# Fitting a nanobody to YiaD

Our target was YiaD, an inner membrane lipoprotein from Capnocytophaga ochracea, or possibly one domain of it. The site combined an exposed strand edge with neighboring helices and loops.

Target sequence: MDRTYFKTGSDELTEGSEQQLKNIVAILKAYPKAAIRLGGYTDNTGSVEGNKKLSERRANSVLNKLVALGANKAQLSAQGYGAEHPLCPANDTPECKAKNRRIDIRLTAK

Starting nanobody: QVQLVETGGGLVQAGGSLRLSCATSGFTFSDYDMGWYRQAPGKERELVASISSDGSTLYADSVKGRFTISRDNAKNTISLEMNSLKPDDTAVYYCNILFLKLSGGNNWGQGTQVTVSS

Predicted starting complex, target first:
């Protein structure tokens, strides 16, 4: 029963909009050989295993939204990295932690 | 912590050119794909150009052929050369890592204003 255990990205992720997703879809359509990986990340709150699983579920949720907007699923992959690779390594203030909670994009083929 | 400082904006006539620069610090720049975004009044921020860590580039159709993104991993900078500017390019331009969602806080710089008059 996943409807009660997976948090939506909207409650914890405030940057990014449907327009930004549509912009990415349009770019991927213009570059059909390109592929991107969506990387999910958390702050350092919680367990290593829990954060990795949560971040992967959030990255997959964004992947599914891109497909629903018309992206080719073959151009997309999702991976959770948990608290790895912090943008704000101190992980100390709410503002710092918020910078670490993200979905980034990596070009994996062109 | 991540810091991003955009410079190089200004007022230009349609058909003119500008070169934007972005100084970055506080993260391992060479590990990240980077992008230039813009936000026009009353519109949401949009990605216009991206550059991967190895130098591969993608562009939004609205700027393809007119804008060129580049990076210097030794200086931790990215640049945007903008040619054949149009009034529709008027916006505040921002650099950042390439991302779709960022929780609560953000690492956006102040941006740099580009105004294109006809």
């Amino acid at each position: 029963m996943d409807r009660t255990y997976f948090k939506t990205g909207s409650d914890e992720l405030t940057e990014g909009s449907e327009q930004q997703l549509k912009n990415i879809v349009a770019i991927l359509k213009a570059y059909p050989k390109a592929a991107i990986r969506l990387g999910g990340y958390t702050d350092n709150t919680g367990s290593v295993e829990g954060n990795k699983k949560l971040s992967e579920r959030r990255a997959n949720s964004v992947l599914n939204k891109l497909v629903a907007l018309g992206a080719n699923k073959a151009q997309l992959s999702a991976q959770g990295y948990g608290a790895e690779h912090p943008l704000c390594p101190a992980n100390d203030t709410p503002e710092c932690k918020a910078k670490n909670r993200r979905i980034d994009i990596r070009l994996t083929a062109k | 912590q991540v810091q991003l400082v955009e410079t190089g904006g200004g007022l230009v006539q349609a058909g003119g050119s500008l070169r934007l620069s972005c100084a970055t610090s506080g993260f391992t720049f060479s590990d990240y794909d980077m992008g230039w975004y813009r936000q026009a009044p009353g519109k949401e921020r949009e990605l216009v150009a991206s550059i991967s860590s190895d130098g591969s580039t993608l562009y939004a159709d609205s700027v393809k052929g007119r804008f060129t993104i580049s990076r210097d991993n030794a200086k931790n900078t990215i640049s945007l050369e903008m040619n054949s500017l149009k009034p529709d390019d008027t916006a505040v331009y921002y650099c950042n890592i390439l991302f779709l969602k960022l929780s609560g806080g953000n690492n956006w710089g102040q941006g740099t204003q580009v105004t294109v008059s006809s």

At the outset, the binder's CDR3 loop ran along that strand, its Leu98 and Leu100 pairing backbones with target Ile105 and Ile103. CDR1 met target Leu87 and Arg106, while CDR2 reached target Ile27, Tyr31 and Lys110. Numbering here is sequential along each chain, with no antibody scheme applied.

Nothing was measured: every structure was computed, and every effect on binding was a prediction. Each step tried one or more swaps on the best design so far, the incumbent.

## Step 1: Ser103Gly

With Ser103Gly in CDR3, the incumbent remained by far the better predicted binder. Serine had only brushed the target, as did glycine, but the binder shifted, losing contacts with target Leu87 and Arg106. Glycine's flexibility may have unsettled the loop.

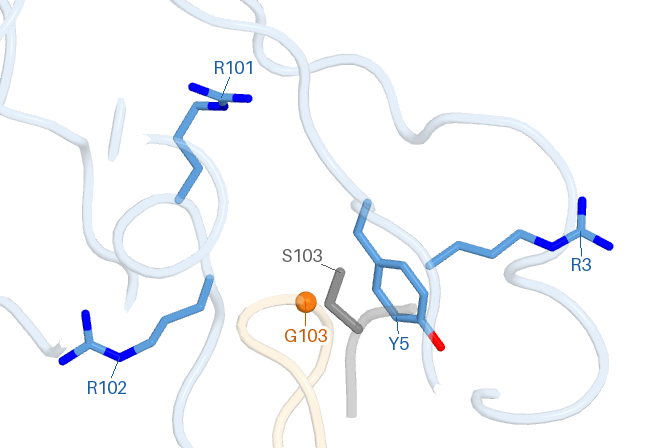
Ser103Gly, with the old binder overlaid on the new pose: old side chain gray, new residue orange, and target Tyr5, Arg101 and Arg102 blue. Each close-up shows one of several predicted models, with close polar atoms joined by dashes; the description keeps to bonds found in a majority of the models.

## Step 2: Leu58Ala, Leu98Ile and Ser103Asn

Leu58Ala in CDR2, with Leu98Ile and Ser103Asn in CDR3, was computed to be strongly unfavorable. Binder Leu58 had rested against target Ile27, Tyr31 and Lys110, and binder Leu98 against target Ile105. The variant could not be placed reliably, and no single swap could be blamed.

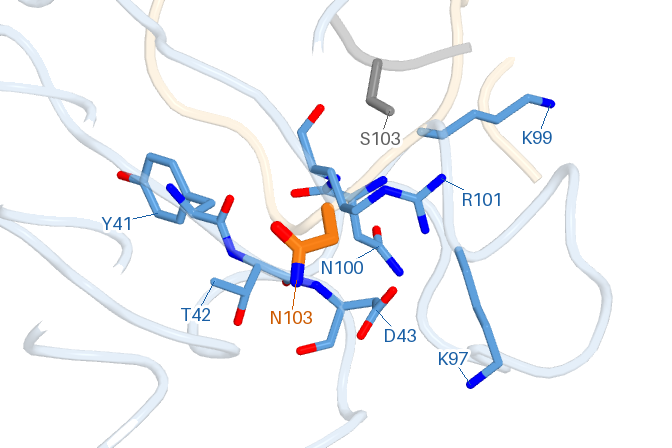
Ser103Asn, overlaid on the earlier pose, near target Lys99, Asn100 and Arg101.

## Step 3: Leu100Phe

The Leu100Phe mutant was expected to bind far less avidly than the incumbent. This CDR3 leucine had nestled against target Leu21 and Ile105, and with phenylalanine no dependable pose emerged. A rigid ring was probably too bulky for the space between helix and strand.

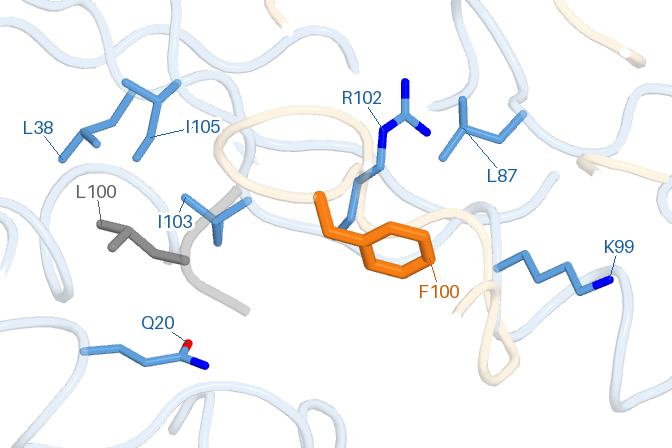
Leu100Phe, overlaid on the earlier pose, near target Gln20, Ile103 and Ile105.

## Step 4: Leu100Ile

What Leu100Ile did to predicted binding was improve it. Isoleucine kept leucine's packing and its backbone hydrogen bond to target Ile103, and also reached target Tyr5, Gln20, Ile24 and Val62. The same volume, branched differently, apparently fitted this largely hydrophobic pocket better. The swap was carried forward.

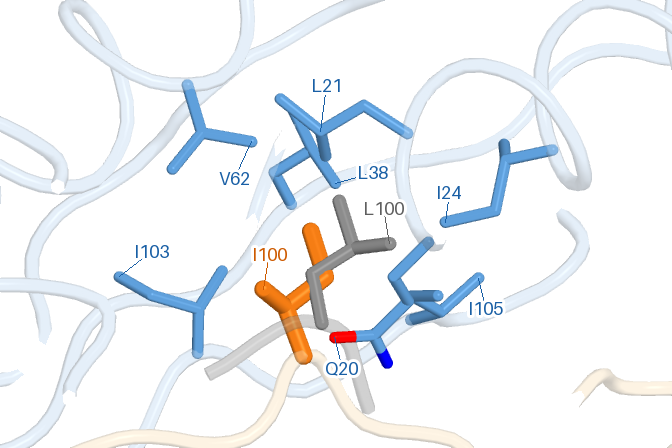
Leu100Ile among target Leu21, Ile24, Val62, Ile103 and Ile105.

## Step 5: Asp31Ala, Asp33Trp and Ile100Trp

With Asp31Ala and Asp33Trp in CDR1, plus Ile100Trp, modelled binding weakened sharply. The binder sat differently: its residues 31 and 33 lost hydrogen bonds to target Arg106 and Leu107, although Trp33 leaned on the latter. Binder Trp100 merely grazed target Gln20, perhaps too large for the pocket, but its effect was not isolated.

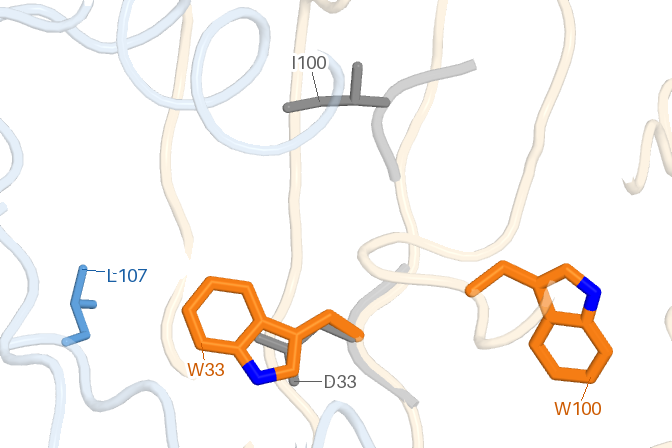
Ile100Trp and Asp33Trp with target Leu107, the old binder overlaid on the new pose.

## Step 6: Ile100Thr

The computed verdict on Ile100Thr was much worse binding. Isoleucine had filled the pocket around target Leu21 and Ile105, whereas the threonine variant found no convincing position. Threonine branches similarly but is smaller and polar, so branching alone seemed insufficient.

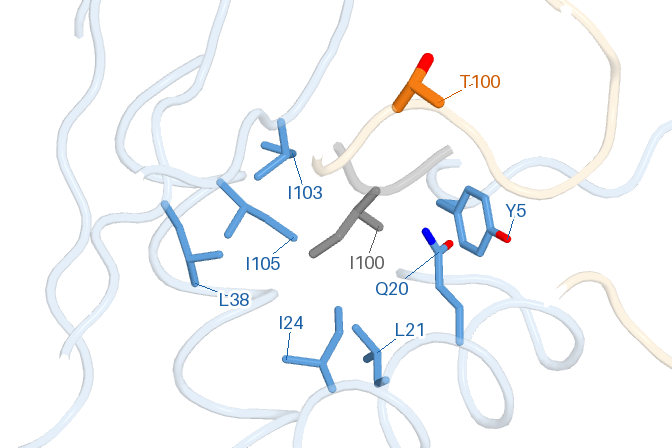
Ile100Thr, overlaid on the earlier pose, among target Leu21, Ile24 and Ile105.

## Step 7: Asn106Phe

Against Asn106Phe in CDR3, the incumbent was predicted to bind far better. The asparagine had only skimmed target Lys99, yet the variant could not be placed with confidence. The contacts did not explain so large a loss.

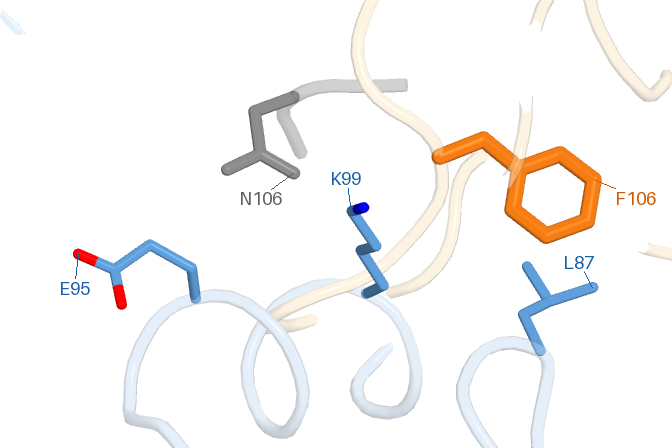
Asn106Phe, overlaid on the earlier pose, near target Leu87, Glu95 and Lys99.

## Step 8: Leu98Val

Leu98Val in CDR3 came out as strongly unfavorable in the prediction. Leucine had held target Ile105 through both backbone and side chain, and valine left the pose uncertain. Although valine generally suits strands, it may have lacked the reach needed here.

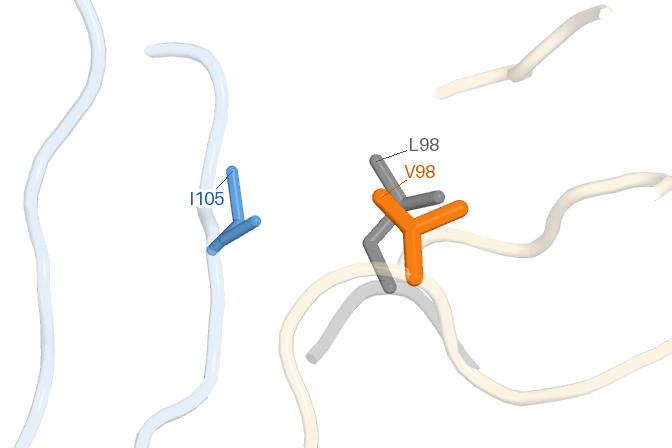
Leu98Val, overlaid on the earlier pose, beside target Ile105.

## Step 9: Lys101Asn

The Lys101Asn mutant was expected to bind more avidly than the incumbent. This CDR3 lysine had hydrogen-bonded to the backbone of target Arg3 and lain against target Tyr5. Asparagine kept only a backbone hydrogen bond to target Gln20, while binder Ala60 gained packing against target Ile27. With other contacts also lost, the reason for the gain was unclear. Asn101 joined Ile100 in the incumbent.

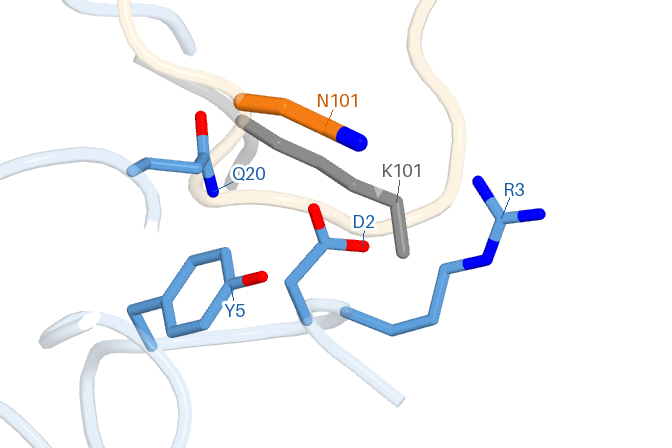
Lys101Asn near target Arg3, Tyr5 and Gln20.

## Step 10: Ser52Tyr, Ile100Phe and Gly105Arg

Together, Ser52Tyr in CDR2 and Ile100Phe and Gly105Arg in CDR3 greatly reduced predicted binding. Binder Ser52 had touched target Leu107, and binder Ile100 had occupied the pocket. All three swaps added bulk, and no trustworthy pose resulted. That echoed the earlier phenylalanine at 100 without proving it responsible.

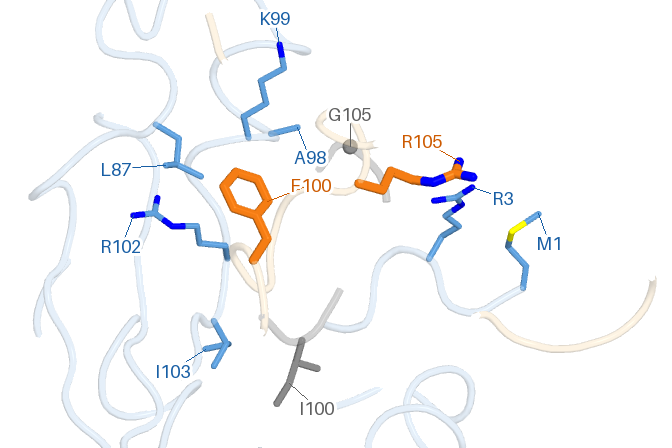
Ile100Phe and Gly105Arg, overlaid on the earlier pose, near target Ala98, Lys99 and Ile103.

## Step 11: Leu102Gly

With Leu102Gly in CDR3, modelled binding held about steady. Packing against target Tyr5, Phe6 and Ile103 disappeared, but glycine kept the backbone pairing with Tyr5 and added one with target Thr4, possibly compensating. The incumbent stayed.

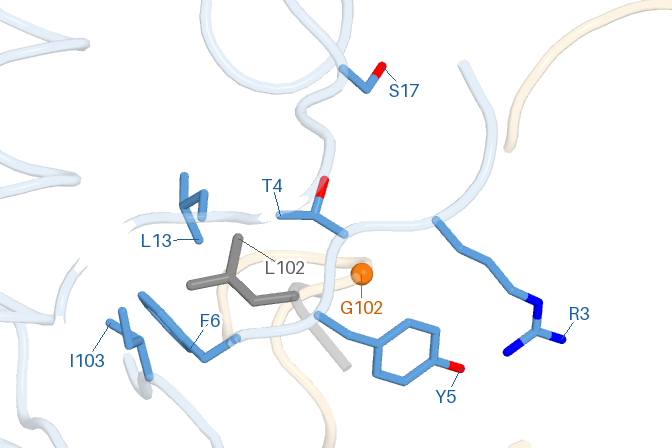
Leu102Gly near target Thr4, Tyr5, Phe6 and Ile103.

## Step 12: Tyr32Asp

For Tyr32Asp in CDR1, the predicted verdict was far weaker binding. The tyrosine had lain against target Leu87, and without it the binder had no reliable placement. A short, charged side chain was presumably a poor partner for that hydrophobic surface.

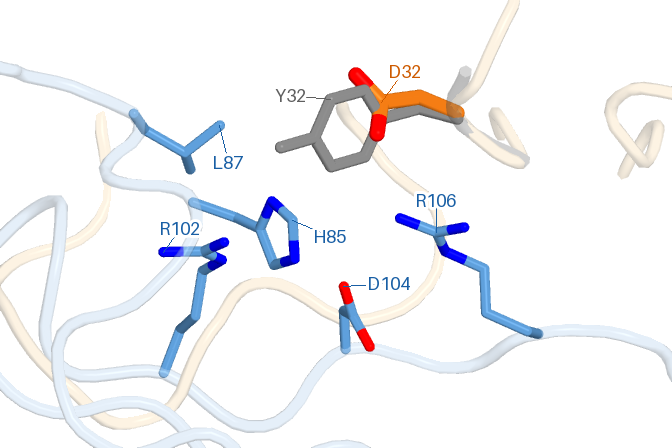
Tyr32Asp, overlaid on the earlier pose, near target Leu87, Asp104 and Arg106.

## Step 13: Leu58Phe, Tyr59Trp and Gly105Ser

Faced with Leu58Phe, Tyr59Trp and Gly105Ser, the incumbent remained much the better predicted binder. In CDR2, Leu58 had covered target Ile27, Tyr31 and Lys110, and the backbone of binder Tyr59 had bonded to that same Tyr31. The new pose was uncertain. Crowding here or a changed CDR3 could each have contributed.

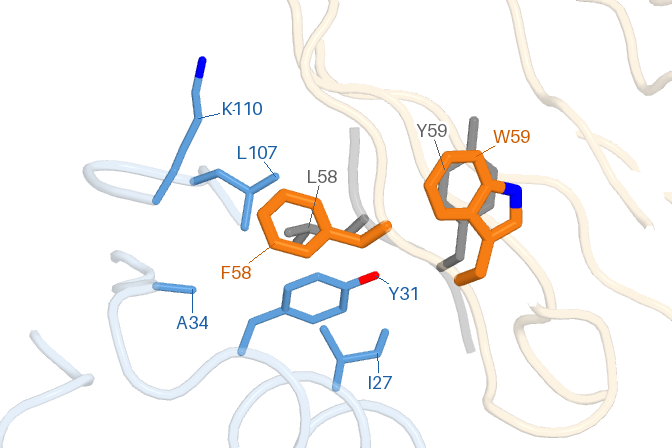
Leu58Phe and Tyr59Trp near target Ile27, Tyr31 and Lys110.

## Step 14: Phe99Thr, Ile100Leu and Leu102Phe

The CDR3 combination of Phe99Thr, Ile100Leu and Leu102Phe was computed to be favorable. Threonine kept phenylalanine's contact with target Asp104, perhaps as a more suitable polar neighbor. Leucine returned to the pocket, still pairing backbones with target Ile103.

At 102, the new ring exchanged target Tyr5 and Phe6 for Asp11, Arg58, Arg101 and Arg102, while retaining Ile103. Aromatic rings can sit well against arginines, which may have helped. Binder Asn107 also gained a hydrogen bond to target Lys99. All three swaps were carried forward, with their separate contributions unknown.

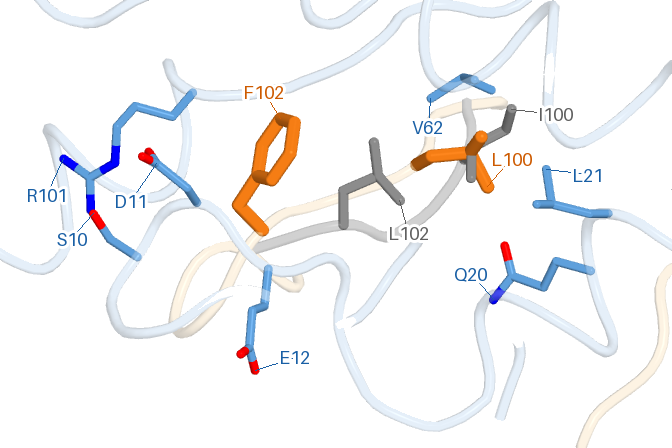
Leu102Phe and Ile100Leu near target Asp11, Leu21, Val62 and Arg101.

## Step 15: Tyr59Arg

The Tyr59Arg mutant was expected to bind much as the incumbent did. This CDR2 position bonded to target Tyr31 through its backbone both before and after, which probably explained the tolerance. The swap was not kept.

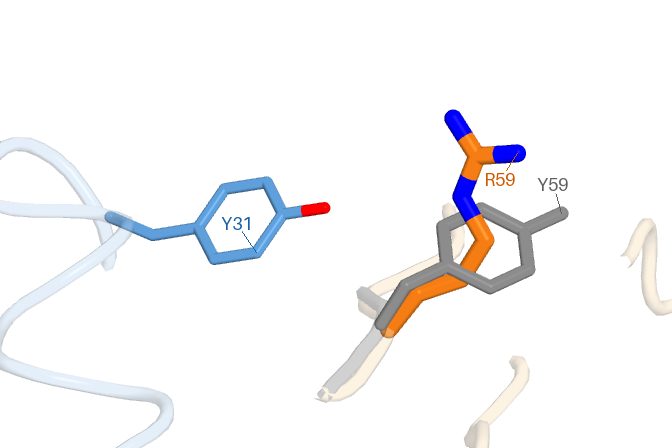
Tyr59Arg beside target Tyr31.

## Step 16: Gly105Asn

What Gly105Asn did to predicted binding was reduce it. The CDR3 glycine had just brushed target Ala98 and Lys99, and asparagine added only glancing contacts. Despite gains elsewhere, binder Tyr32 and Thr99 both lost their packing against target Asp104, suggesting a costly readjustment.

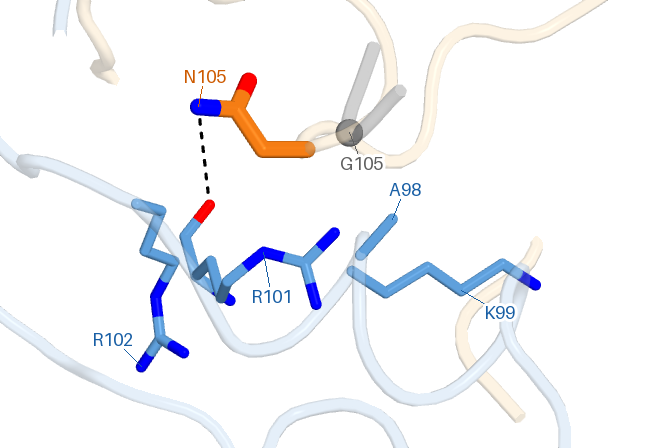
Gly105Asn near target Ala98, Lys99, Arg101 and Arg102.

## Step 17: Asp33Lys, Asn101Gln and Phe102Glu

With Asp33Lys, Asn101Gln and Phe102Glu, computed binding weakened greatly. The binder gave up the aspartate that had bonded to the backbone of target Leu107, along with the ring among the target's arginines, and no credible pose remained. Glutamate's complementary charge did not rescue this combination.

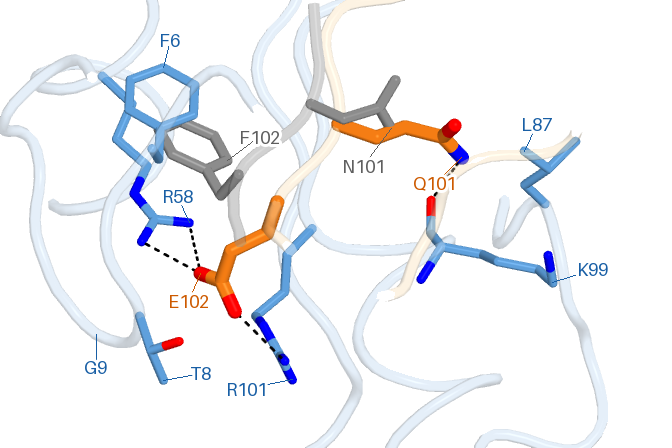
Phe102Glu and Asn101Gln near target Arg58, Lys99 and Arg101.

## Step 18: Gly105Arg

The verdict on Gly105Arg alone was worsened predicted binding. Where glycine had made little contact, arginine formed a salt bridge with target Asp2, but it also approached the like charge of target Arg101. That repulsion, and lost packing by binder Tyr32 and Thr99 against target Asp104, may have outweighed the bridge.

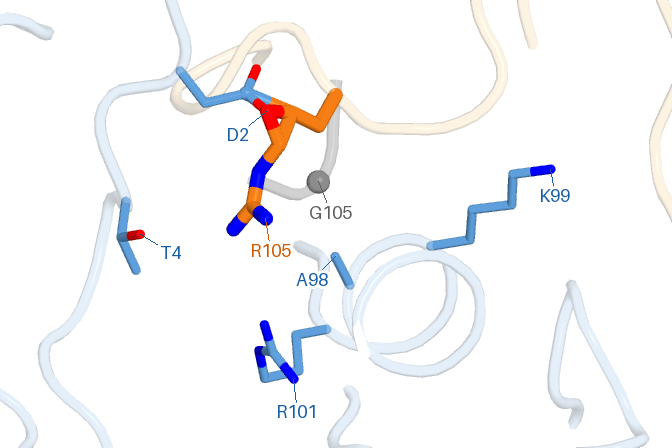
Gly105Arg near target Asp2, Lys99 and Arg101.

## Step 19: Gly105Ala

Against Gly105Ala, the incumbent was the better predicted binder. Alanine grazed target Ala98 and Lys99 just as glycine had, but binder Phe102 lost contact with target Arg101. As with asparagine and arginine, binder Tyr32 also left target Asp104. Since even a methyl group was costly, the loop may have relied on glycine's backbone freedom.

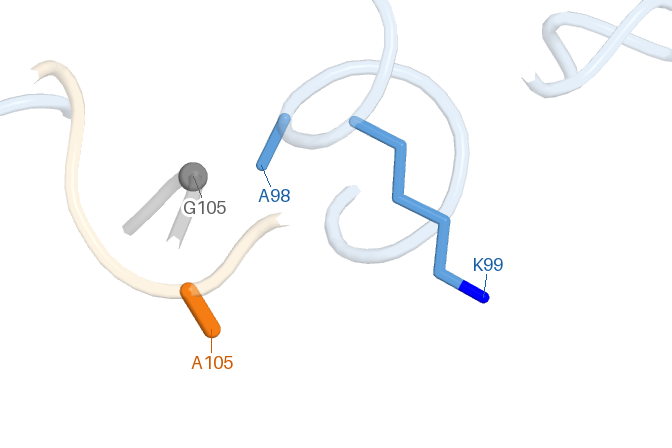
Gly105Ala beside target Ala98 and Lys99.

## The final design: Phe99Thr, Lys101Asn and Leu102Phe

The overall best came from step 14. It had a confidently modelled interface and was predicted to bind far better than the start. Because position 100 had returned to leucine, its net swaps were Phe99Thr, Lys101Asn and Leu102Phe.

Final sequence: QVQLVETGGGLVQAGGSLRLSCATSGFTFSDYDMGWYRQAPGKERELVASISSDGSTLYADSVKGRFTISRDNAKNTISLEMNSLKPDDTAVYYCNILTLNFSGGNNWGQGTQVTVSS

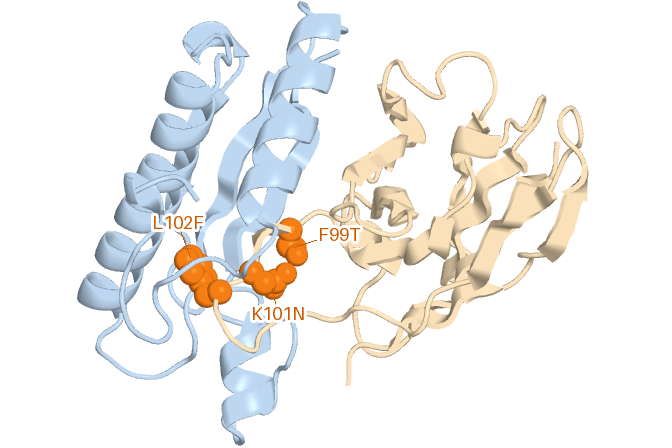
The final complex, with the target pale blue, the binder pale orange and side chains differing from the start as orange spheres.

## What YiaD wanted from a binder

The predictions favored a CDR3 paired with the target strand at Ile103 and Ile105, with leucine at binder position 98 and a medium-sized aliphatic side chain at 100. Isoleucine beat leucine there in the starting loop, but the best design used leucine alongside Thr99, Asn101 and a Phe102 facing the target's arginines.

Around that core, they favored binder Tyr32 against target Leu87, and keeping binder Ser103, Gly105 and Asn106 despite their sparse contacts. Binder Asp33 and Leu58 also carried contacts, though neither was changed alone. Binder positions 59 and, in an earlier loop, 102 tolerated swaps that preserved their backbone hydrogen bonds.

The things to avoid, by these predictions, were an aromatic or small polar residue at binder position 100, a shorter side chain at 98, aspartate at 32, glycine at 103, phenylalanine at 106 and every side chain tried at 105.